# Reshaping a nanobody against a ribonuclease P protein

The target is the ribonuclease P protein component from Candidatus Uhrbacteria: MRVSFLYYRVMLPYDYRLKKETDIKKLFSKGKGVFDTKVGTKIRKNGLGQTRFVIVVGVKVHKRAFRRNRIRRRVRAILEEHLSHIAPDYDVAIIARPEALTASYKELEVSVLSALKKVGVLDDVPRL

The starting binder is a nanobody (VHH): QVQLQESGGGLVQPGGSLRLSCAASGSISRIGSAGWYRQAPGKQREQVATIYSGGSADYADSVKGRFTISRDNAKNTVYLQMNSLKPEDTAVYYCNAWVELRDGDFDESWGQGTQVTVSS

The site spans the target's loop from Lys30 to Val34, strand residues Ile43, Arg44, Lys45 and Tyr90, helix residues Lys117 to Val119, and loop residues Gly120 and Asp124. It mixes positive charge with nonpolar surface, and the nanobody meets it with its three binding loops, CDR1, CDR2 and CDR3. Numbering is sequential along each chain and follows no antibody scheme.

All structures and binding outcomes here come from prediction, and none has been measured. Each variant is compared with the working design, the best sequence up to that point.

## 1. What does Glu100Tyr do in CDR3?

Glu100Tyr comes out far behind the starting design in the prediction. The binder's glutamate forms a salt bridge with target Lys45 and a hydrogen bond with target Tyr90. Tyrosine is bulkier and has no charge to pair with the lysine, which may be why the variant cannot be placed reliably on the target. Glu100 stays.

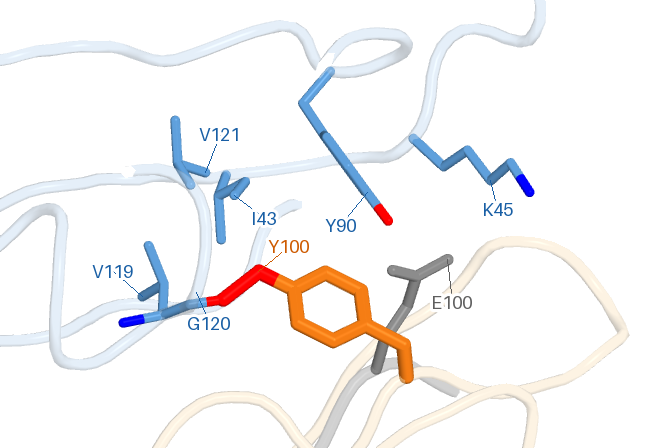
Glu100Tyr is shown with the old side chain in gray, the new one in orange, and target residues including Lys45 and Tyr90 in blue. These views use one predicted model apiece and draw its polar contacts as dashes; the description keeps to bonds found in a majority of the models.

## 2. How does Gly55Arg fare in CDR2?

Gly55Arg is predicted to boost binding and enters the working design. The glycine backbone makes a hydrogen bond to target Asp124, whereas the arginine has no lasting partner on the target. The contacts do not explain the gain, and they show no salt bridge to Asp124.

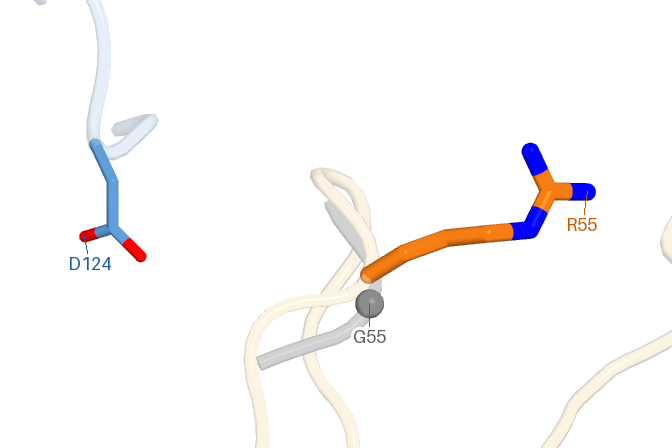
Gly55Arg is shown with target Asp124.

## 3. What follows from Asp107Phe in CDR3?

Predicted affinity is much lower with Asp107Phe, so the aspartate remains. It only grazes target Lys32, yet the variant has no dependable bound arrangement. So light a contact hardly accounts for the loss. The negative charge may suit this basic site, or the aromatic ring may disturb the shape of CDR3.

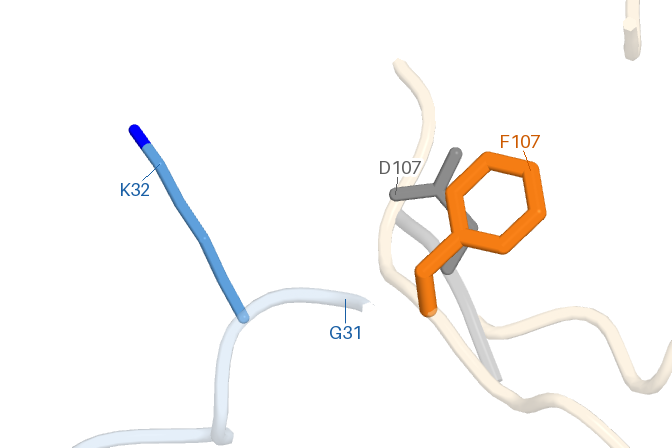
Asp107Phe appears with target Gly31 and Lys32.

## 4. What is the effect of Ser56Lys in CDR2?

Ser56Lys underperforms badly in silico and is dropped. In the working design, the serine rests against target Asp124 and hydrogen-bonds to it. Lysine keeps the touch but loses the bond, and forms no salt bridge despite its opposite charge.

Elsewhere, binder Trp98 trades target Gly33 for Val119, and binder Asp107 gains a salt bridge to target Lys32. The lost hydrogen bond, perhaps together with this shift in fit, is a plausible cause of the decline.

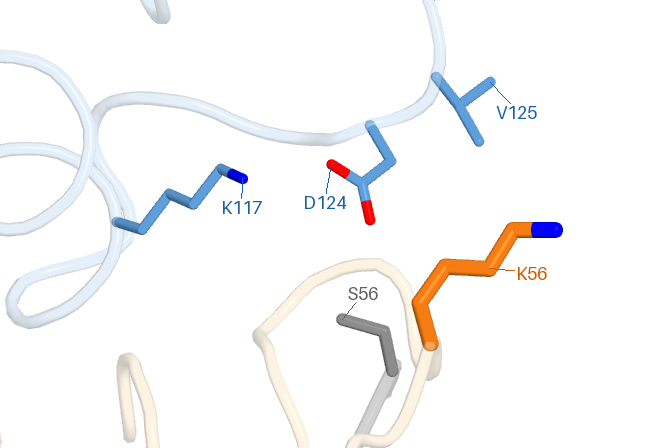
Ser56Lys is drawn with target Lys117, Asp124 and Val125.

## 5. How does Asp103Trp in CDR3 compare?

Asp103Trp is predicted to be severely damaging and is not kept. The aspartate makes a salt bridge with target Lys30, while its backbone hydrogen-bonds to target Arg44. With tryptophan, no convincing complex emerges. Losing the charge pair probably contributes, though the added bulk could also unsettle the loop.

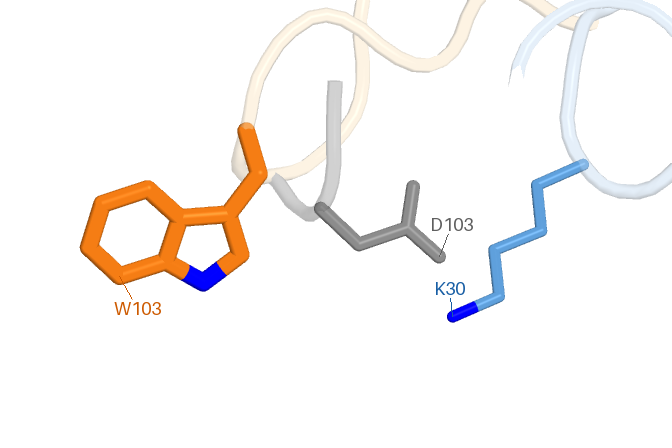
Asp103Trp is shown with target Lys30.

## 6. What happens with Trp98Ser in CDR3?

Trp98Ser is predicted to diminish binding sharply, so Trp98 is retained. Its broad ring system lies against target Lys32, Gly33, Val34 and Lys118, spanning the loop and the helix. Lysine offers a hydrocarbon stem as well as a charge, so an aromatic face can suit such a patch. Serine is presumably too small to cover it, and the variant's position on the target becomes uncertain.

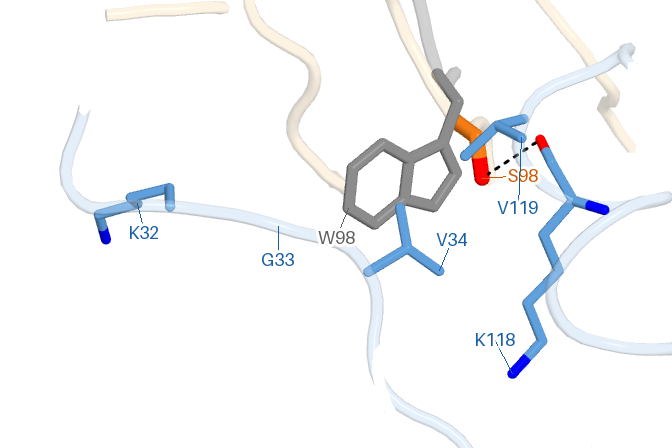
Trp98Ser appears with target Lys32, Gly33, Val34, Lys118 and Val119.

## 7. Where does Phe106Tyr in CDR3 leave the design?

Phe106Tyr comes out far behind in the prediction, and phenylalanine stays. Its ring nestles among target Ile43, Tyr90 and Val119, and its backbone hydrogen-bonds to that of target Lys32. Tyrosine adds only a hydroxyl, but the variant yields no trustworthy binding mode. A likely reading is that this largely nonpolar spot lacks either room or a partner for the polar group.

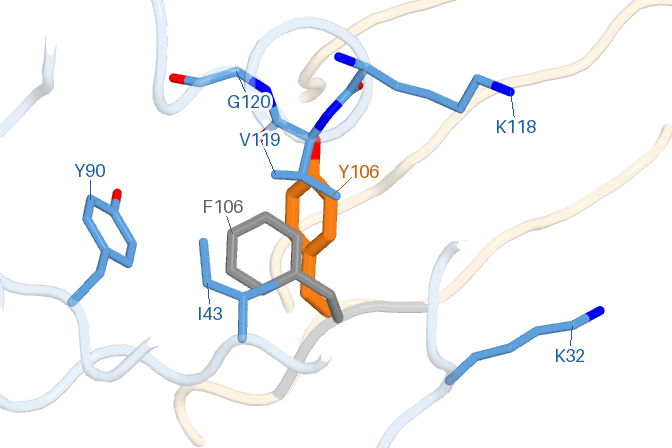
Phe106Tyr, laid onto the earlier design's pose, is shown with target residues including Ile43, Tyr90 and Val119.

## 8. What does Gly32Ala do in CDR1?

Gly32Ala outperforms the working design in silico and is carried forward. The binder's glycine only brushes target Lys118, Val119 and Gly120, while alanine settles against Val119. A methyl group meeting a nonpolar residue plausibly explains the gain, which comes even though binder Ser33 loses its backbone-to-backbone hydrogen bond with target Lys118.

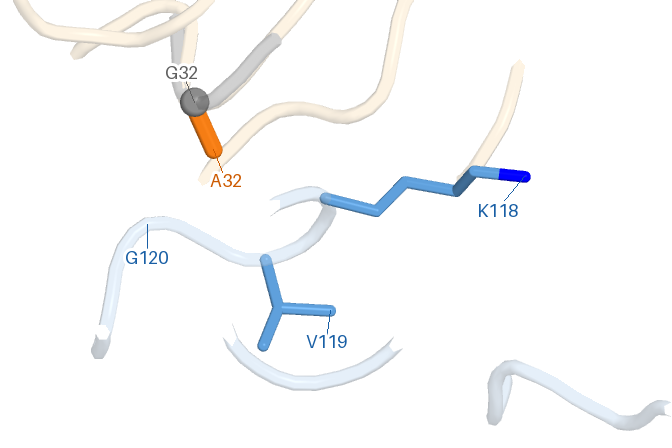
Gly32Ala is drawn with target Lys118, Val119 and Gly120.

## 9. How does Asp58Glu fare in CDR2?

Asp58Glu is predicted to be tolerated, with essentially no change, and the working design keeps Asp58. The aspartate has no persistent target contact. Glutamate, one methylene longer, reaches target Lys117 and forms a salt bridge. The cost of ordering flexible side chains and displacing their water may cancel the attraction.

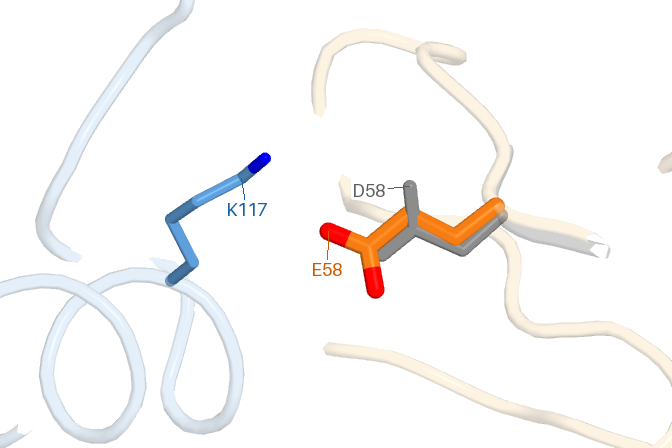
Asp58Glu is shown with target Lys117.

## 10. What follows from Arg30Leu in CDR1?

With Arg30Leu, predicted affinity is far lower, and the replacement is set aside. The binder's arginine hydrogen-bonds to target Tyr90 and to the backbone of target Val119. Leucine's side chain can do neither and makes no sustained contact.

The losses extend to CDR3. Binder Asp105 gives up its salt bridge to target Arg44, and binder Phe106 loses both its backbone bond to target Lys32 and its contact with target Val119. Arg30 may therefore help seat the neighbouring loop.

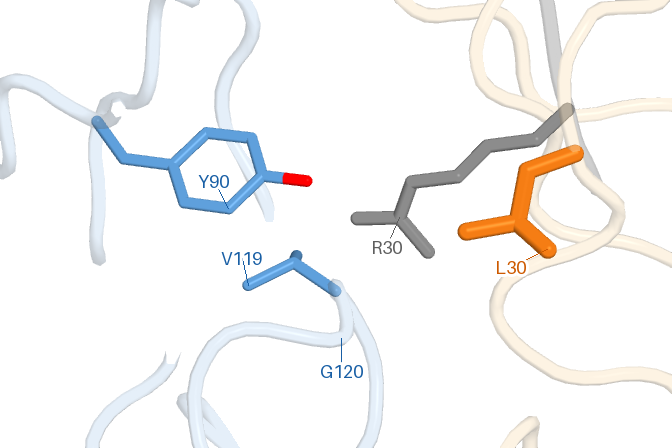
Arg30Leu appears with target Tyr90, Val119 and Gly120.

## 11. What is the effect of Ala32Ile in CDR1?

Ala32Ile underperforms in silico, so alanine remains. Where alanine sits against target Val119, the larger isoleucine merely skims Lys118, Val119 and Gly120.

Binder Trp98 gains contact with target Ile43 and Val119, including a hydrogen bond to the Val119 backbone. However, binder Arg30 loses its bonds to that backbone and to target Tyr90, and binder Glu100 also loses its bond to Tyr90. The branched side chain seems to push the interface into a poorer arrangement.

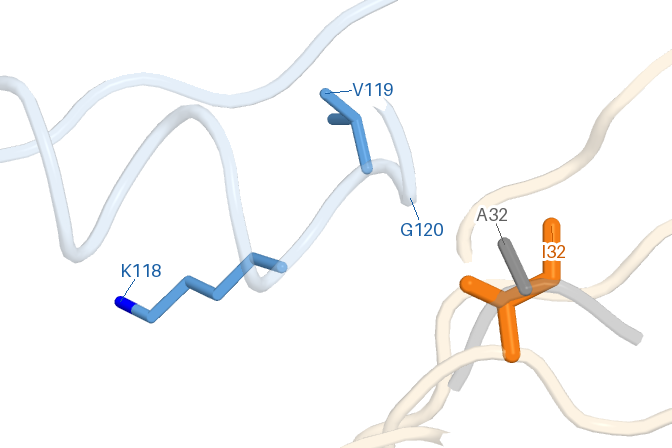
Ala32Ile is drawn with target Lys118, Val119 and Gly120.

## 12. What happens with Arg30Ser in CDR1?

Arg30Ser is predicted to diminish binding greatly and is discarded. Serine can form hydrogen bonds but is probably too short to reach arginine's partners, target Tyr90 and the Val119 backbone, and it holds no stable contact. Binder Phe106 again loses its backbone bond to target Lys32 and its contact with Val119, while binder Trp98 comes away from target Lys32.

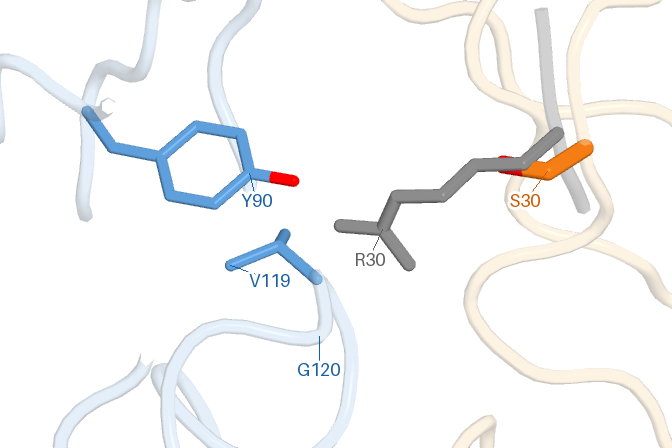
Arg30Ser is shown with target Tyr90, Val119 and Gly120.

## 13. How does Glu100Gln in CDR3 compare?

Glu100Gln falls far behind in the prediction, leaving Glu100 in place. The glutamate pairs with target Lys45 and both touches and hydrogen-bonds to target Tyr90. Glutamine has nearly the same shape and can still form hydrogen bonds, yet the variant finds no reliable placement. Taken with the tyrosine result, this points to the negative charge as the important feature.

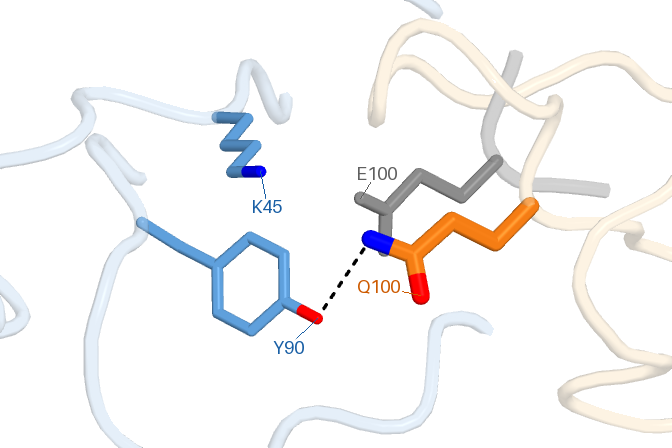
Glu100Gln appears with target Lys45 and Tyr90.

## 14. What does Gly54Ser do in CDR2?

Gly54Ser leaves predicted affinity about level, and the working design keeps glycine. Either residue makes only glancing contact with target Asp124. The position appears to lie at the rim of the interface, where a small side chain fits without adding anything useful.

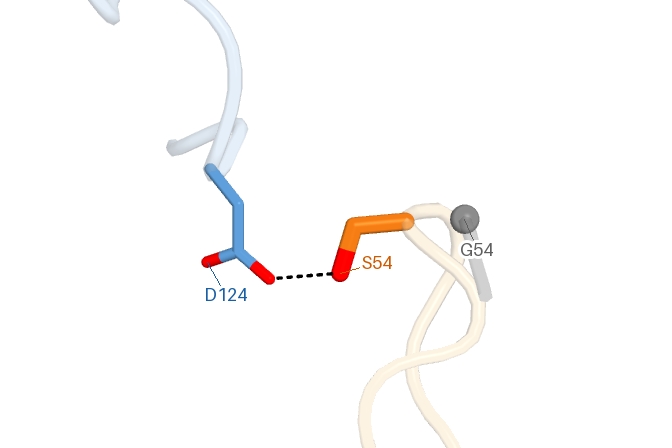
Gly54Ser is drawn with target Asp124.

## 15. How does Arg30Gln fare in CDR1?

Arg30Gln is predicted to be highly damaging, so arginine stays. Glutamine comes just within reach of target Tyr90 but reproduces neither the hydrogen bond to it nor the one to the target's Val119 backbone. As with leucine and serine, binder Phe106 loses its backbone bond to target Lys32. The position seems to need arginine's length and its guanidinium group, which can donate several hydrogen bonds at once.

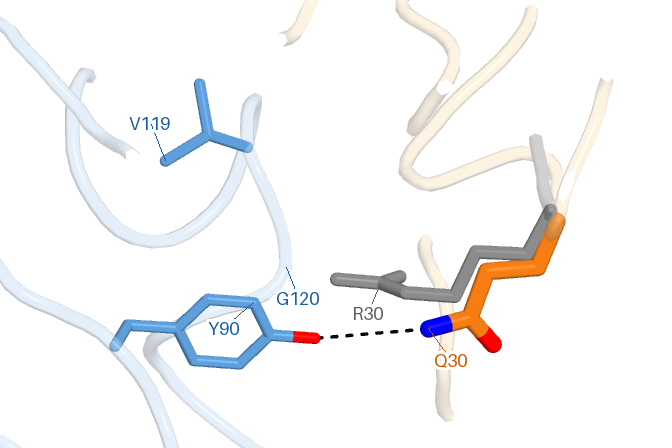
Arg30Gln is shown with target Tyr90, Val119 and Gly120.

## The resulting design and what the target wants

The best design overall carries Gly55Arg and Gly32Ala: QVQLQESGGGLVQPGGSLRLSCAASGSISRIASAGWYRQAPGKQREQVATIYSGRSADYADSVKGRFTISRDNAKNTVYLQMNSLKPEDTAVYYCNAWVELRDGDFDESWGQGTQVTVSS

It comes out ahead of the starting nanobody in the prediction, and its interface is modelled with confidence.

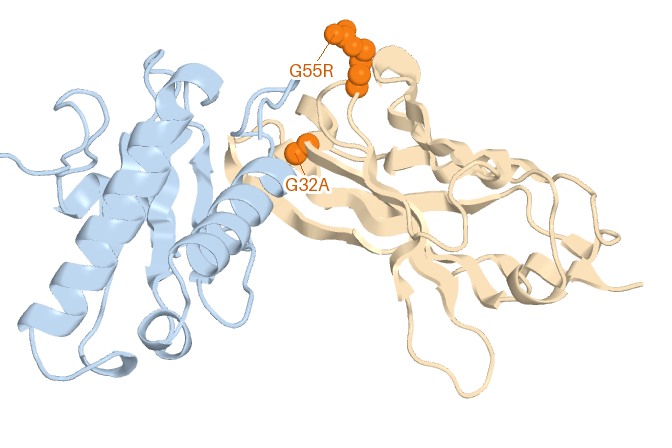
The whole final complex is shown with the target in pale blue, the binder in pale orange, and the side chains changed by Gly32Ala and Gly55Arg as orange spheres.

The predictions favor a CDR3 that combines acidic and aromatic side chains. Binder Glu100 pairs with target Lys45, and binder Asp105, which is never varied, pairs with target Arg44. Binder Asp103 and Asp107 are also worth keeping, although neither is among the final design's main contacts and each is compared only with a bulky aromatic. Binder Trp98 supplies a broad face across the target's loop and helix, and binder Phe106 fits against target Ile43, Tyr90 and Val119.

In CDR1, the predictions favor arginine at position 30, bonding to target Tyr90 and the Val119 backbone, and alanine at position 32 over either glycine or isoleucine. In CDR2, they favor Arg55, for reasons the contacts leave open, and serine over lysine at position 56. Positions 54 and 58 tolerate the modest replacements tried.

For predicted binding, the changes to avoid are neutralizing the tested CDR3 acids, shrinking Trp98, adding a hydroxyl to Phe106, replacing Arg30 and crowding binder position 32. A new salt bridge alone is no assurance of higher predicted affinity.